# A helical minibinder against a peptidase S24/S26 domain

The target is a peptidase S24/S26 domain protein from Betaproteobacteria. Its site lies toward the N-terminal end of the sequence shown, across helices and adjoining loops, and the binder was a 90-residue miniprotein with two helices.

Target sequence: MLTGKELGDAIAKAIELKKVKKADVATEFGVKAPSVSGWIKTGRISKEHLDKLVTYFSDVVGPEHFGINFDVNVTQAPDIQPAIPLISSVQAGTWAEIIDNFQPGDADEWLNTTTKHSGSSFALKVSGESMKNPGSRYSFDDGDIILVDPEKPYHNGSLVVVRLNGDKKATFKKLIIEEGKMYLKALNPDWPDPIIPMTDEAQICGVVFEKIVRFP

Starting binder: GGGSPEERRRDRRRLRELRRILARAERLMRGIMRHIHENMEKLASPKATPEDKKKYEKKIRFRMRNFRRLAHSRRRVLQAIRETEERLRQ

Computed backbone of the complex, before any changes:
């Protein structure tokens, strides 16, 4: 990590490469223009601002520009999608409340796919037999991984992760929309009470867009 | 031109969605960078064993890979935002 004048020079060069004014940087960071000039002159910048600085300039320079040089030989691919955290059903049910503070170390595993998805996407392991439908194209075994996008629009027949009334846990079902009313369907034909009404208090956490099957 | 009122309404909704995606990507990237800095401090500690150093280097490399993937996604989202804003101005 660069410090002092070297960091200041790196900041000045990043501003030049991005073709912005110091005033634009100050506005972006919620500081006054003399603060940006001070960063350049001294390399003194808060840890919070330094993290934002690396992110803000990431369209013109990599982290190595600021002296972070670990395994930087990875080639950028134009079709790389955001990594997807594998989380618990409780985390999925509260995802809207916790996403802003979610840290990379909070997930044990991060998954990659070439399928287009939002940066707010998450992955879950399927639990139980309610979505097991052998002989159907749409069957989900216990332990399968589903990729879920909160920002994908849902429609009748969408596979959804939903938080039910007062429950902190998310559950996985098929969404049925009929005459403006919503229902949740278990795909397992042998499931008792396979269709339940979706109440006003239930929340769709996201739409399932991909399944990953792992073999031992 | 800026398209029909329906097309402009779709573009405004898409712009809001893209800005939400951008904000989340930026928050994730800042969090990744904070953890990289924390691991770099642990790596630099005089009390770090050779095994500790290998552990922290591996964590930093993994987090750097994810940061770069999110940076690429952020670049595409920024481009989509610019294109949508341009349509709305016309």
């Amino acid at each position: 990590m660069l410090t002092g004048k070297e960091l200041g020079d790196a900041i000045a060069k990043a501003i030049e490469l991005k073709k912005v004014k110091k005033a634009d940087v100050a506005t972006e960071f919620g500081v006054k223009a003399p603060s940006v000039s001070g960063w350049i002159k001294t390399g003194r910048i808060s840890k919070e601002h330094l993290d934002k600085l690396v992110t803000y300039f990431s369209d013109v320079v990599g982290p190595e520009h600021f002296g972070i040089n670990f395994d930087v030989n990875v080639t950028q691919a134009p079709d790389i999608q955001p990594a997807i955290p594998l989380i618990s059903s409780v985390q999925a049910g509260t995802w809207a409340e916790i996403i802003d503070n979610f840290q990379p170390g909070d997930a044990d595993e991060w998954l990659n796919t070439t399928t287009k998805h939002s940066g707010s996407s998450f992955a879950l392991k399927v639990s139980g037999e309610s979505m097991k439908n052998p002989g159907s194209r749409y069957s989900f075994d216990d332990g399968d991984i589903i990729l879920v996008d909160p920002e994908k629009p849902y429609h009748n027949g969408s596979l959804v992760v939903v938080r039910l009334n007062g429950d902190k846990k998310a559950t996985f079902k098929k969404l049925i929309i009929e005459e403006g009313k919503m229902y949740l369907k278990a795909l397992n034909p042998d499931w008792p009470d396979p269709i339940i009404p979706m109440t006003d208090e239930a929340q769709i956490c996201g739409v399932v867009f991909e399944k990953i099957v792992r073999f031992p | 031109g800026g398209g029909s009122p329906e097309e402009r309404r779709r573009d405004r909704r898409r712009l809001r969605e893209l800005r939400r995606i951008l904000a989340r990507a930026e928050r994730l990237m800042r969090g990744i960078m904070r953890h990289i800095h924390e691991n770099m401090e642990k790596l630099a500690s005089p009390k770090a064993t050779p095994e500790d150093k290998k552990k922290y280097e591996k964590k930093i490399r993994f987090r750097m890979r994810n940061f770069r993937r999110l940076a690429h996604s952020r670049r595409r989202v920024l481009q989509a935002i610019r294109e949508t804003e341009e349509r709305l101005r016309q």

All structures and outcomes here were computed, and none was measured. Each trial changed the baseline, meaning the best design up to that point.

## Helix 2 and the target's loops

Trial 1 made the binder changes M64F+E85K. M64 had rested on target P63 and I68, while E85 had no steady partner. The model said the pair weakened the interface. F64 reached additionally to target N69 and F70, but the pose shifted and binder M40 lost target M1 and I68. The ring may have been too bulky, though its effect was not isolated.

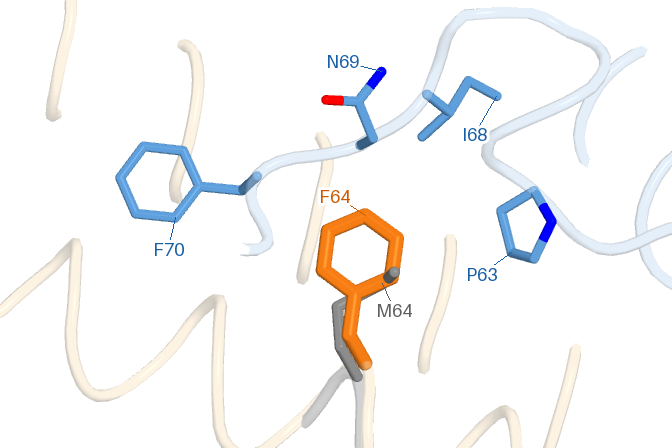
M64F beside target P63, I68, N69 and F70, with the old side chain gray, the new one orange and target residues blue. These views use one predicted model apiece and draw its polar contacts as dashes; the text follows the consensus of the predictions, so the two can differ.

Trial 2 was R68L, replacing an arginine that made a salt bridge with target E64 and touched V72. In predicted binding, this variant was superior, and it became the baseline. L68 settled against target P63 and V74, and binder R61 picked up target V72. A compact hydrophobic side chain probably suited this proline and valine surface well enough to outweigh the lost salt bridge.

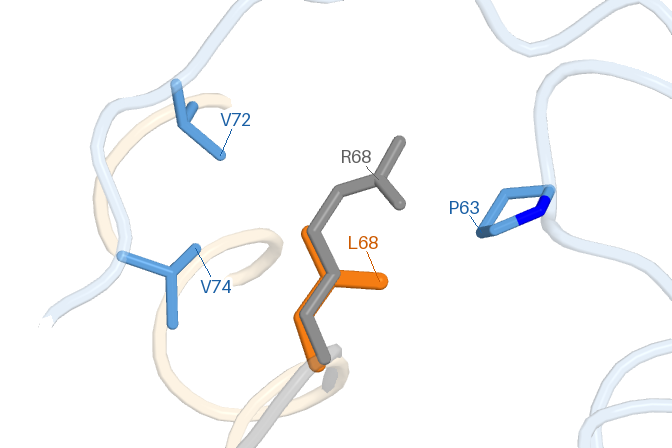
R68L with target P63, V72 and V74.

Trial 3, K55E, reversed a charge that had no lasting contact with the target. The predicted effect was binding neither stronger nor weaker, so the baseline stood. E55 found no partner either, which presumably explains the indifference.

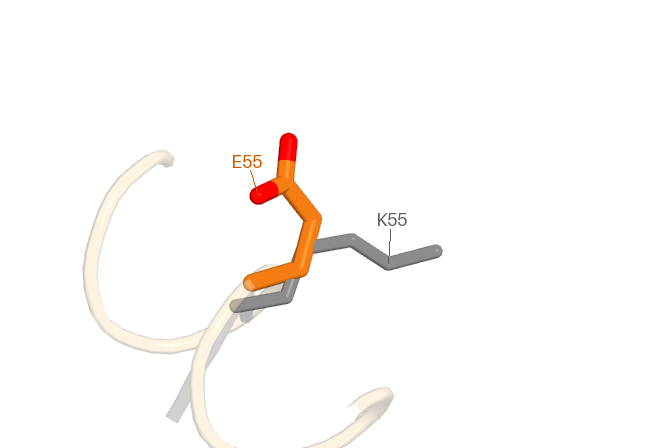
K55E, with no target residue near enough to draw.

## Helix 1 and the periphery

Trial 4 combined I21H+M40V. Binder I21 had only grazed target I80, whereas M40 lay against M1, I68 and F70. This variant was predicted to bind far worse. H21 hydrogen-bonded to target E151 and V40 kept only F70; as the pose moved, binder L68 also lost target V74. Valine may have been too short to replace methionine, or the histidine may have drawn the binder out of position.

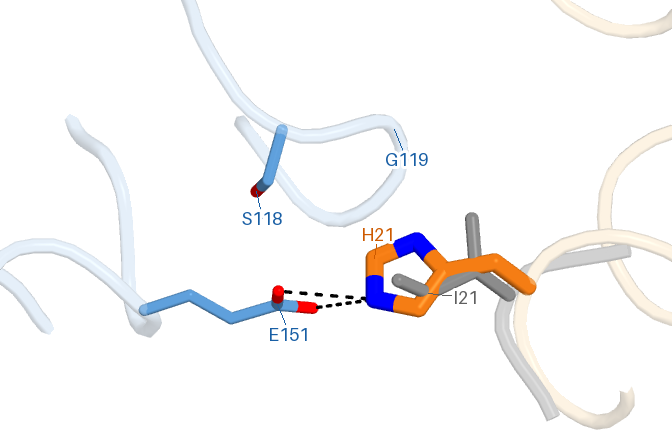
I21H near target S118, G119 and E151.

Trial 5, E6K+R13D, reversed two binder charges, neither in steady contact with the target. We would expect binding on par with the baseline's, which was retained. The new side chains also stayed clear of the target, so charge here seemed to matter little.

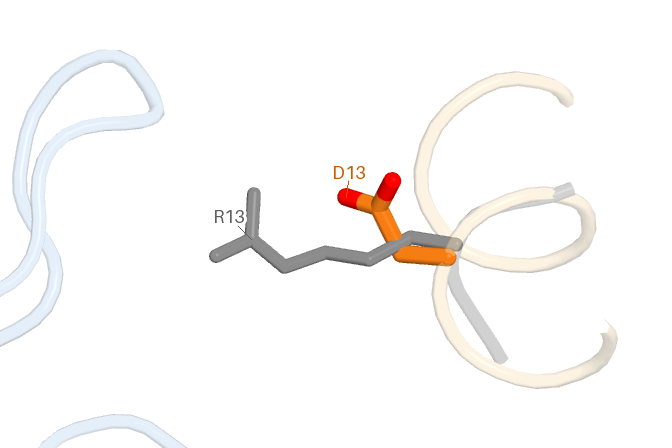
R13D, with no target residue within drawing range.

Trial 6 was R13W+R76Y. Binder R13 had no partner, and R76 formed a salt bridge with target D79. The model left the interface about as strong as before, and neither change was kept. Neither aromatic ring made a lasting contact, and the lost salt bridge had apparently contributed little.

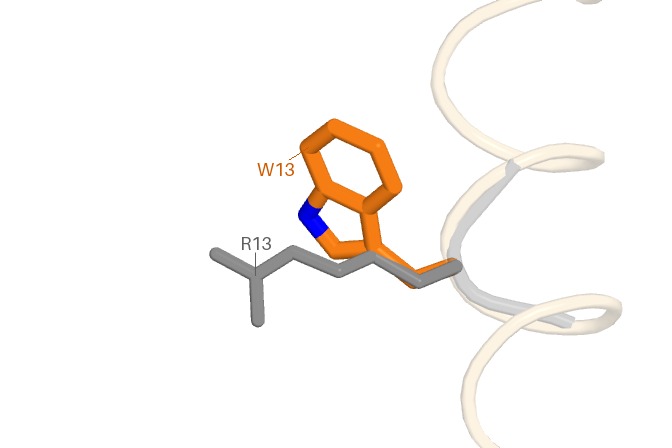
R13W, without any target residue close by.

## Around target F70 and V72

Trial 7 paired P50E+M64L. Binder P50 lay off the interface, while M64 touched target P63, I68 and V72. The pair was predicted to make a superior binder, and both changes entered the baseline. L64 kept the methionine's partners and E50 gained none, so the contacts did not explain the gain. Leucine's lower flexibility or an altered start to helix 2 could have contributed.

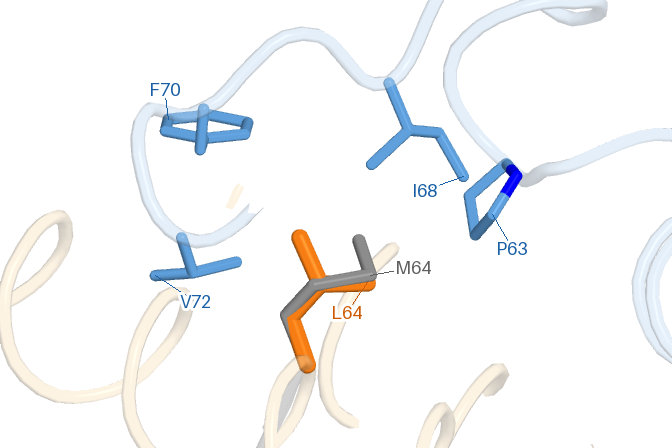
M64L among target P63, I68, F70 and V72.

Trial 8, E57N, removed the charge from a binder residue that just brushed target F70. The predicted effect was weaker binding, and the change was dropped. N57 brushed F70 too, in a shifted pose, leaving no clear explanation at the interface. Asparagine favors helices less than glutamate does, which may have unsettled helix 2.

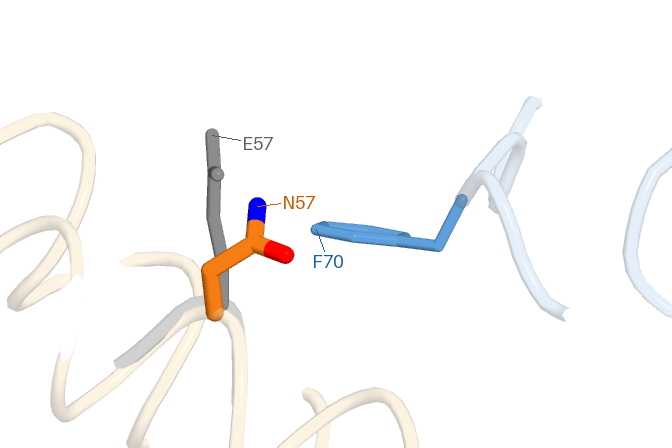
E57N next to target F70.

Trial 9 was R61V+F62Y. Binder R61 had hydrogen-bonded to the backbone of target D71 and leaned on V72; F62 had no steady contact. Predicted binding came out about the same, so the baseline remained. V61 still touched V72, and Y62 skimmed target E109 and W110. The hydrogen bond therefore looked dispensable, at least in this combination.

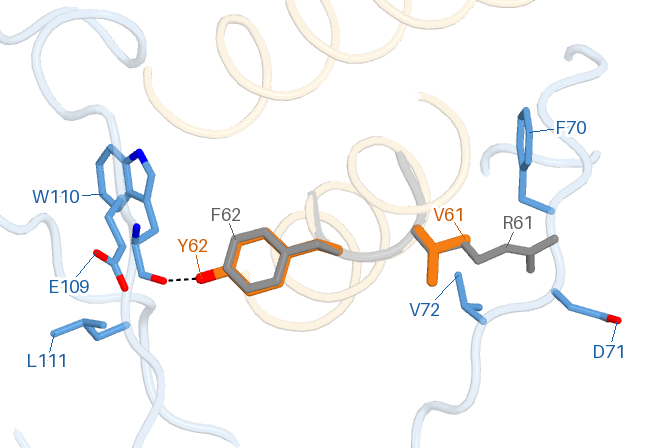
R61V+F62Y with target F70, D71, V72, E109, W110 and L111.

## The polar rim and the flank of helix 2

Trial 10 made R74Y+R75T. Binder R74 had hydrogen-bonded to target S58 and the T55 and Y56 backbones, and paired with D59, though near the like charge of K18. R75 had engaged the S58 backbone and D59. We would expect this variant to bind on par with the baseline, and it was not adopted. The pose was different, with Y74 free and T75 barely reaching target I80. Because the binder sat differently, this was weak evidence that the polar network was expendable.

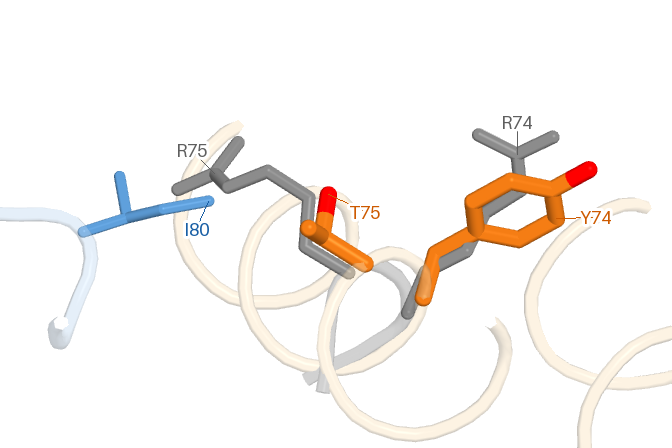
R74Y+R75T with target I80.

Trial 11, F62M+V77T, altered two binder residues without steady target partners. According to the model, the interface held its strength, and the baseline was unchanged. M62 and T77 were likewise unengaged, consistent with both positions lying outside the binding surface.

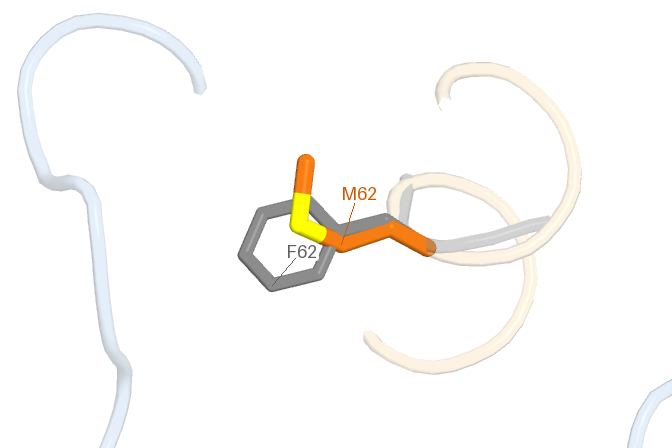
F62M, with no target residue close enough to show.

## Around target L50 and D51

Trial 12 was H37L+K54A. Binder H37 had lain against target L50 and D51 and hydrogen-bonded to D51, while K54 had no regular contact. For binding the target, the variant was predicted to be superior, and both changes were carried forward. L37 kept the packing without the hydrogen bond, and binder R30 gained a salt bridge to D51, despite coming close to target K52. Leucine plausibly suited L50 while leaving the aspartate to arginine, although K54A may share the credit.

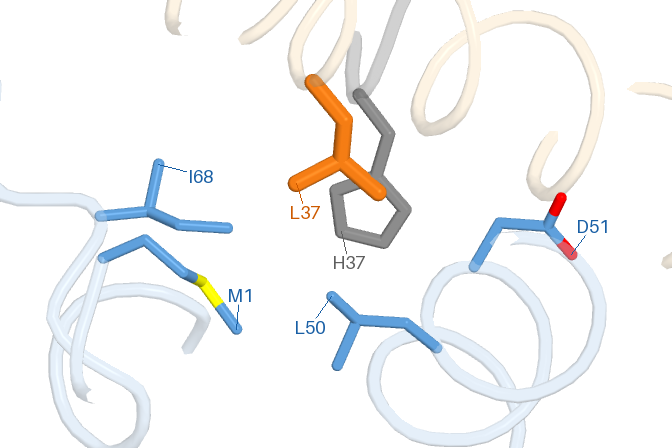
H37L with target M1, L50, D51 and I68.

Trial 13 tried L37I+R76Y. Binder L37 rested on target L50 and D51, and R76 by then had no steady partner. The expected effect on binding was neutral, so the baseline stayed. I37 kept the leucine's contacts and added target K47, while Y76 made none. Either aliphatic shape seemed acceptable at position 37.

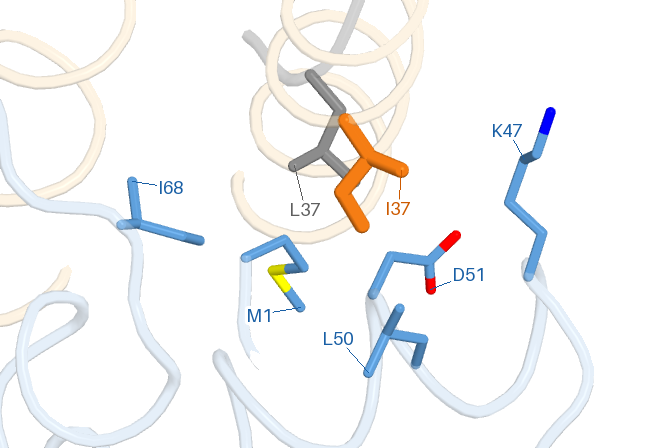
L37I with target M1, K47, L50, D51 and I68.

## Target residues from T55 to V74

Trial 14, R74K, changed the binder arginine that engaged target T55, Y56, S58 and D59 near K18. The variant was predicted to bind about the same and was not kept. K74 preserved the hydrogen bonds but lost the D59 salt bridge, the packing on Y56 and the close approach to K18. Those losses may have offset one another, or this rim may simply contribute little.

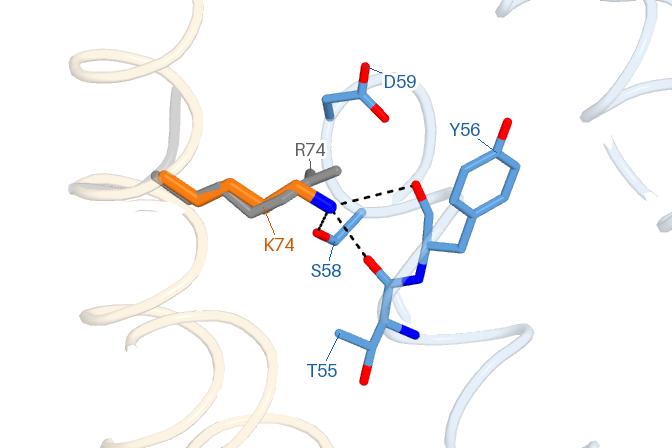
R74K beside target T55, Y56, S58 and D59.

Trial 15, L64M, restored the original binder residue where leucine now touched target P63 and V72. We would expect binding to match the baseline's, and leucine stayed. M64 had the same partners. In this background the two looked interchangeable, which cautions against crediting the gain in trial 7 to leucine alone.

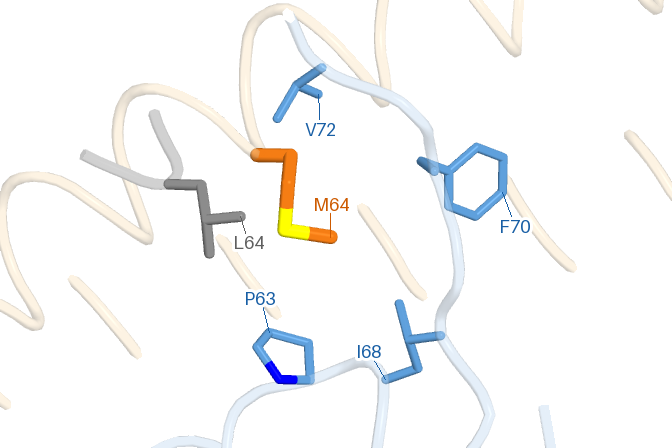
L64M among target P63, I68, F70 and V72.

Trial 16 was L68A+L78Y. Binder L68 had covered target P63 and V74, and L78 had touched D59. The model indicated a weaker interface, and the pair was discarded. Neither A68 nor Y78 held a steady contact. Alanine was probably too small to cover the hydrophobic patch, in keeping with trial 2, but the tyrosine may also have cost something.

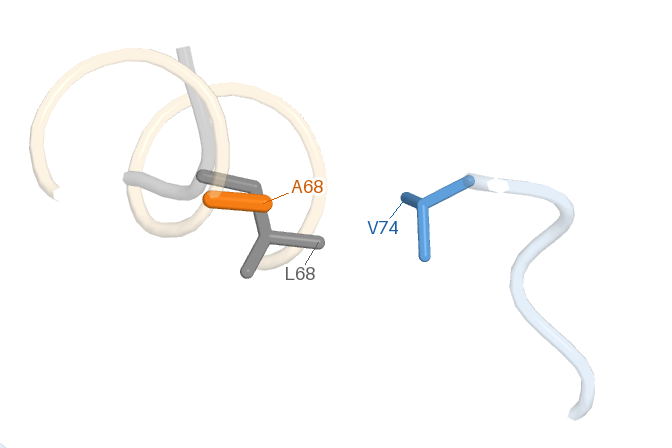
L68A with target V74.

## Charged contacts and the face of helix 1

Trial 17 combined R34D+R61K. Binder R34 had a salt bridge to target D51, and R61 engaged the D71 backbone and V72. In predicted binding, the variant was far inferior to the baseline. The binder took a different pose in which neither new residue had a steady partner. Since position 61 had tolerated valine, repulsion between binder D34 and target D51 is the more tempting explanation, though it was not tested alone.

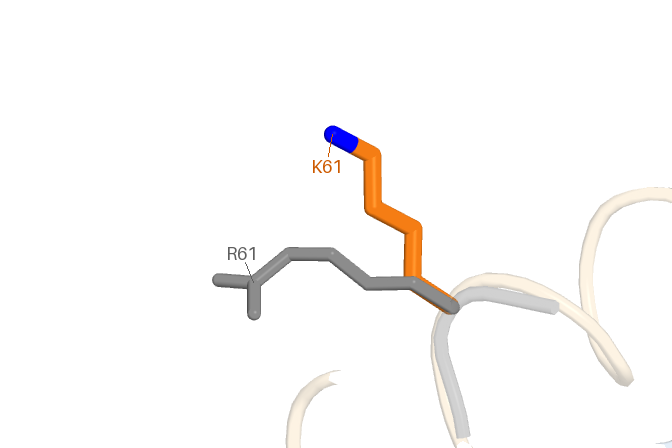
R61K, with no target residue near enough to appear.

Trial 18 made L28F+E41L. Binder L28 had no stable target contact, while E41 formed a salt bridge with target K47. The predicted effect was much weaker binding. In a different pose, L41 was unpartnered and F28 lay against target D51, V54, T55, P63, I68 and F70, a surface previously covered by other binder residues. The ring may have favored a poorer arrangement, the lost salt bridge may have released the original one, or both.

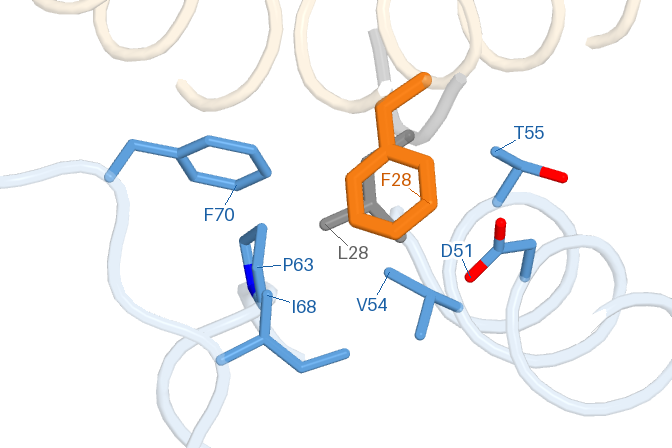
L28F against target D51, V54, T55, P63, I68 and F70.

## The complex and what the target wants

The best design came from trial 12 and carried H37L+P50E+K54A+M64L+R68L. It was predicted to bind far better than the starting binder, with a confidently modelled interface.

Final binder: GGGSPEERRRDRRRLRELRRILARAERLMRGIMRHILENMEKLASPKATEEDKAKYEKKIRFRLRNFLRLAHSRRRVLQAIRETEERLRQ

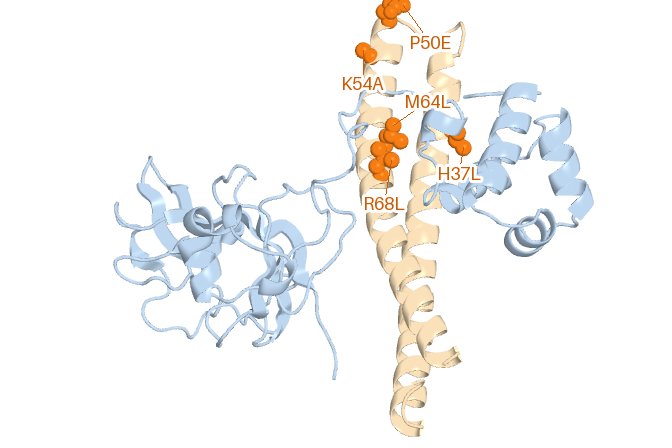
The whole final complex, with the target pale blue, the binder pale orange and side chains that differ from the start as orange spheres.

The predictions favor a hydrophobic center spanning both binder helices. Leucine at 68, over target P63 and V74, has the cleanest support. Position 37 takes leucine or isoleucine against target L50, and position 64 takes leucine or methionine against P63 and V72. Binder M40 covers target M1, I68 and F70. Binder M33 and F67 meet target V54, and L43 and I60 meet F70, although none of those four was varied.

Around that center, the models favor complementary charges: binder R30 and R34 facing target D51, and binder E41 facing target K47. Positions 61, 74 and 75 were more forgiving than their hydrogen bonds suggested, while glutamate was preferred to asparagine at 57.

The predictions argue against shortening binder residues 40 or 68, placing phenylalanine at 28 or 64, putting an acid at 34, or removing the acid at 41. Each of those warnings rests on a paired change, so the individual blame remains uncertain.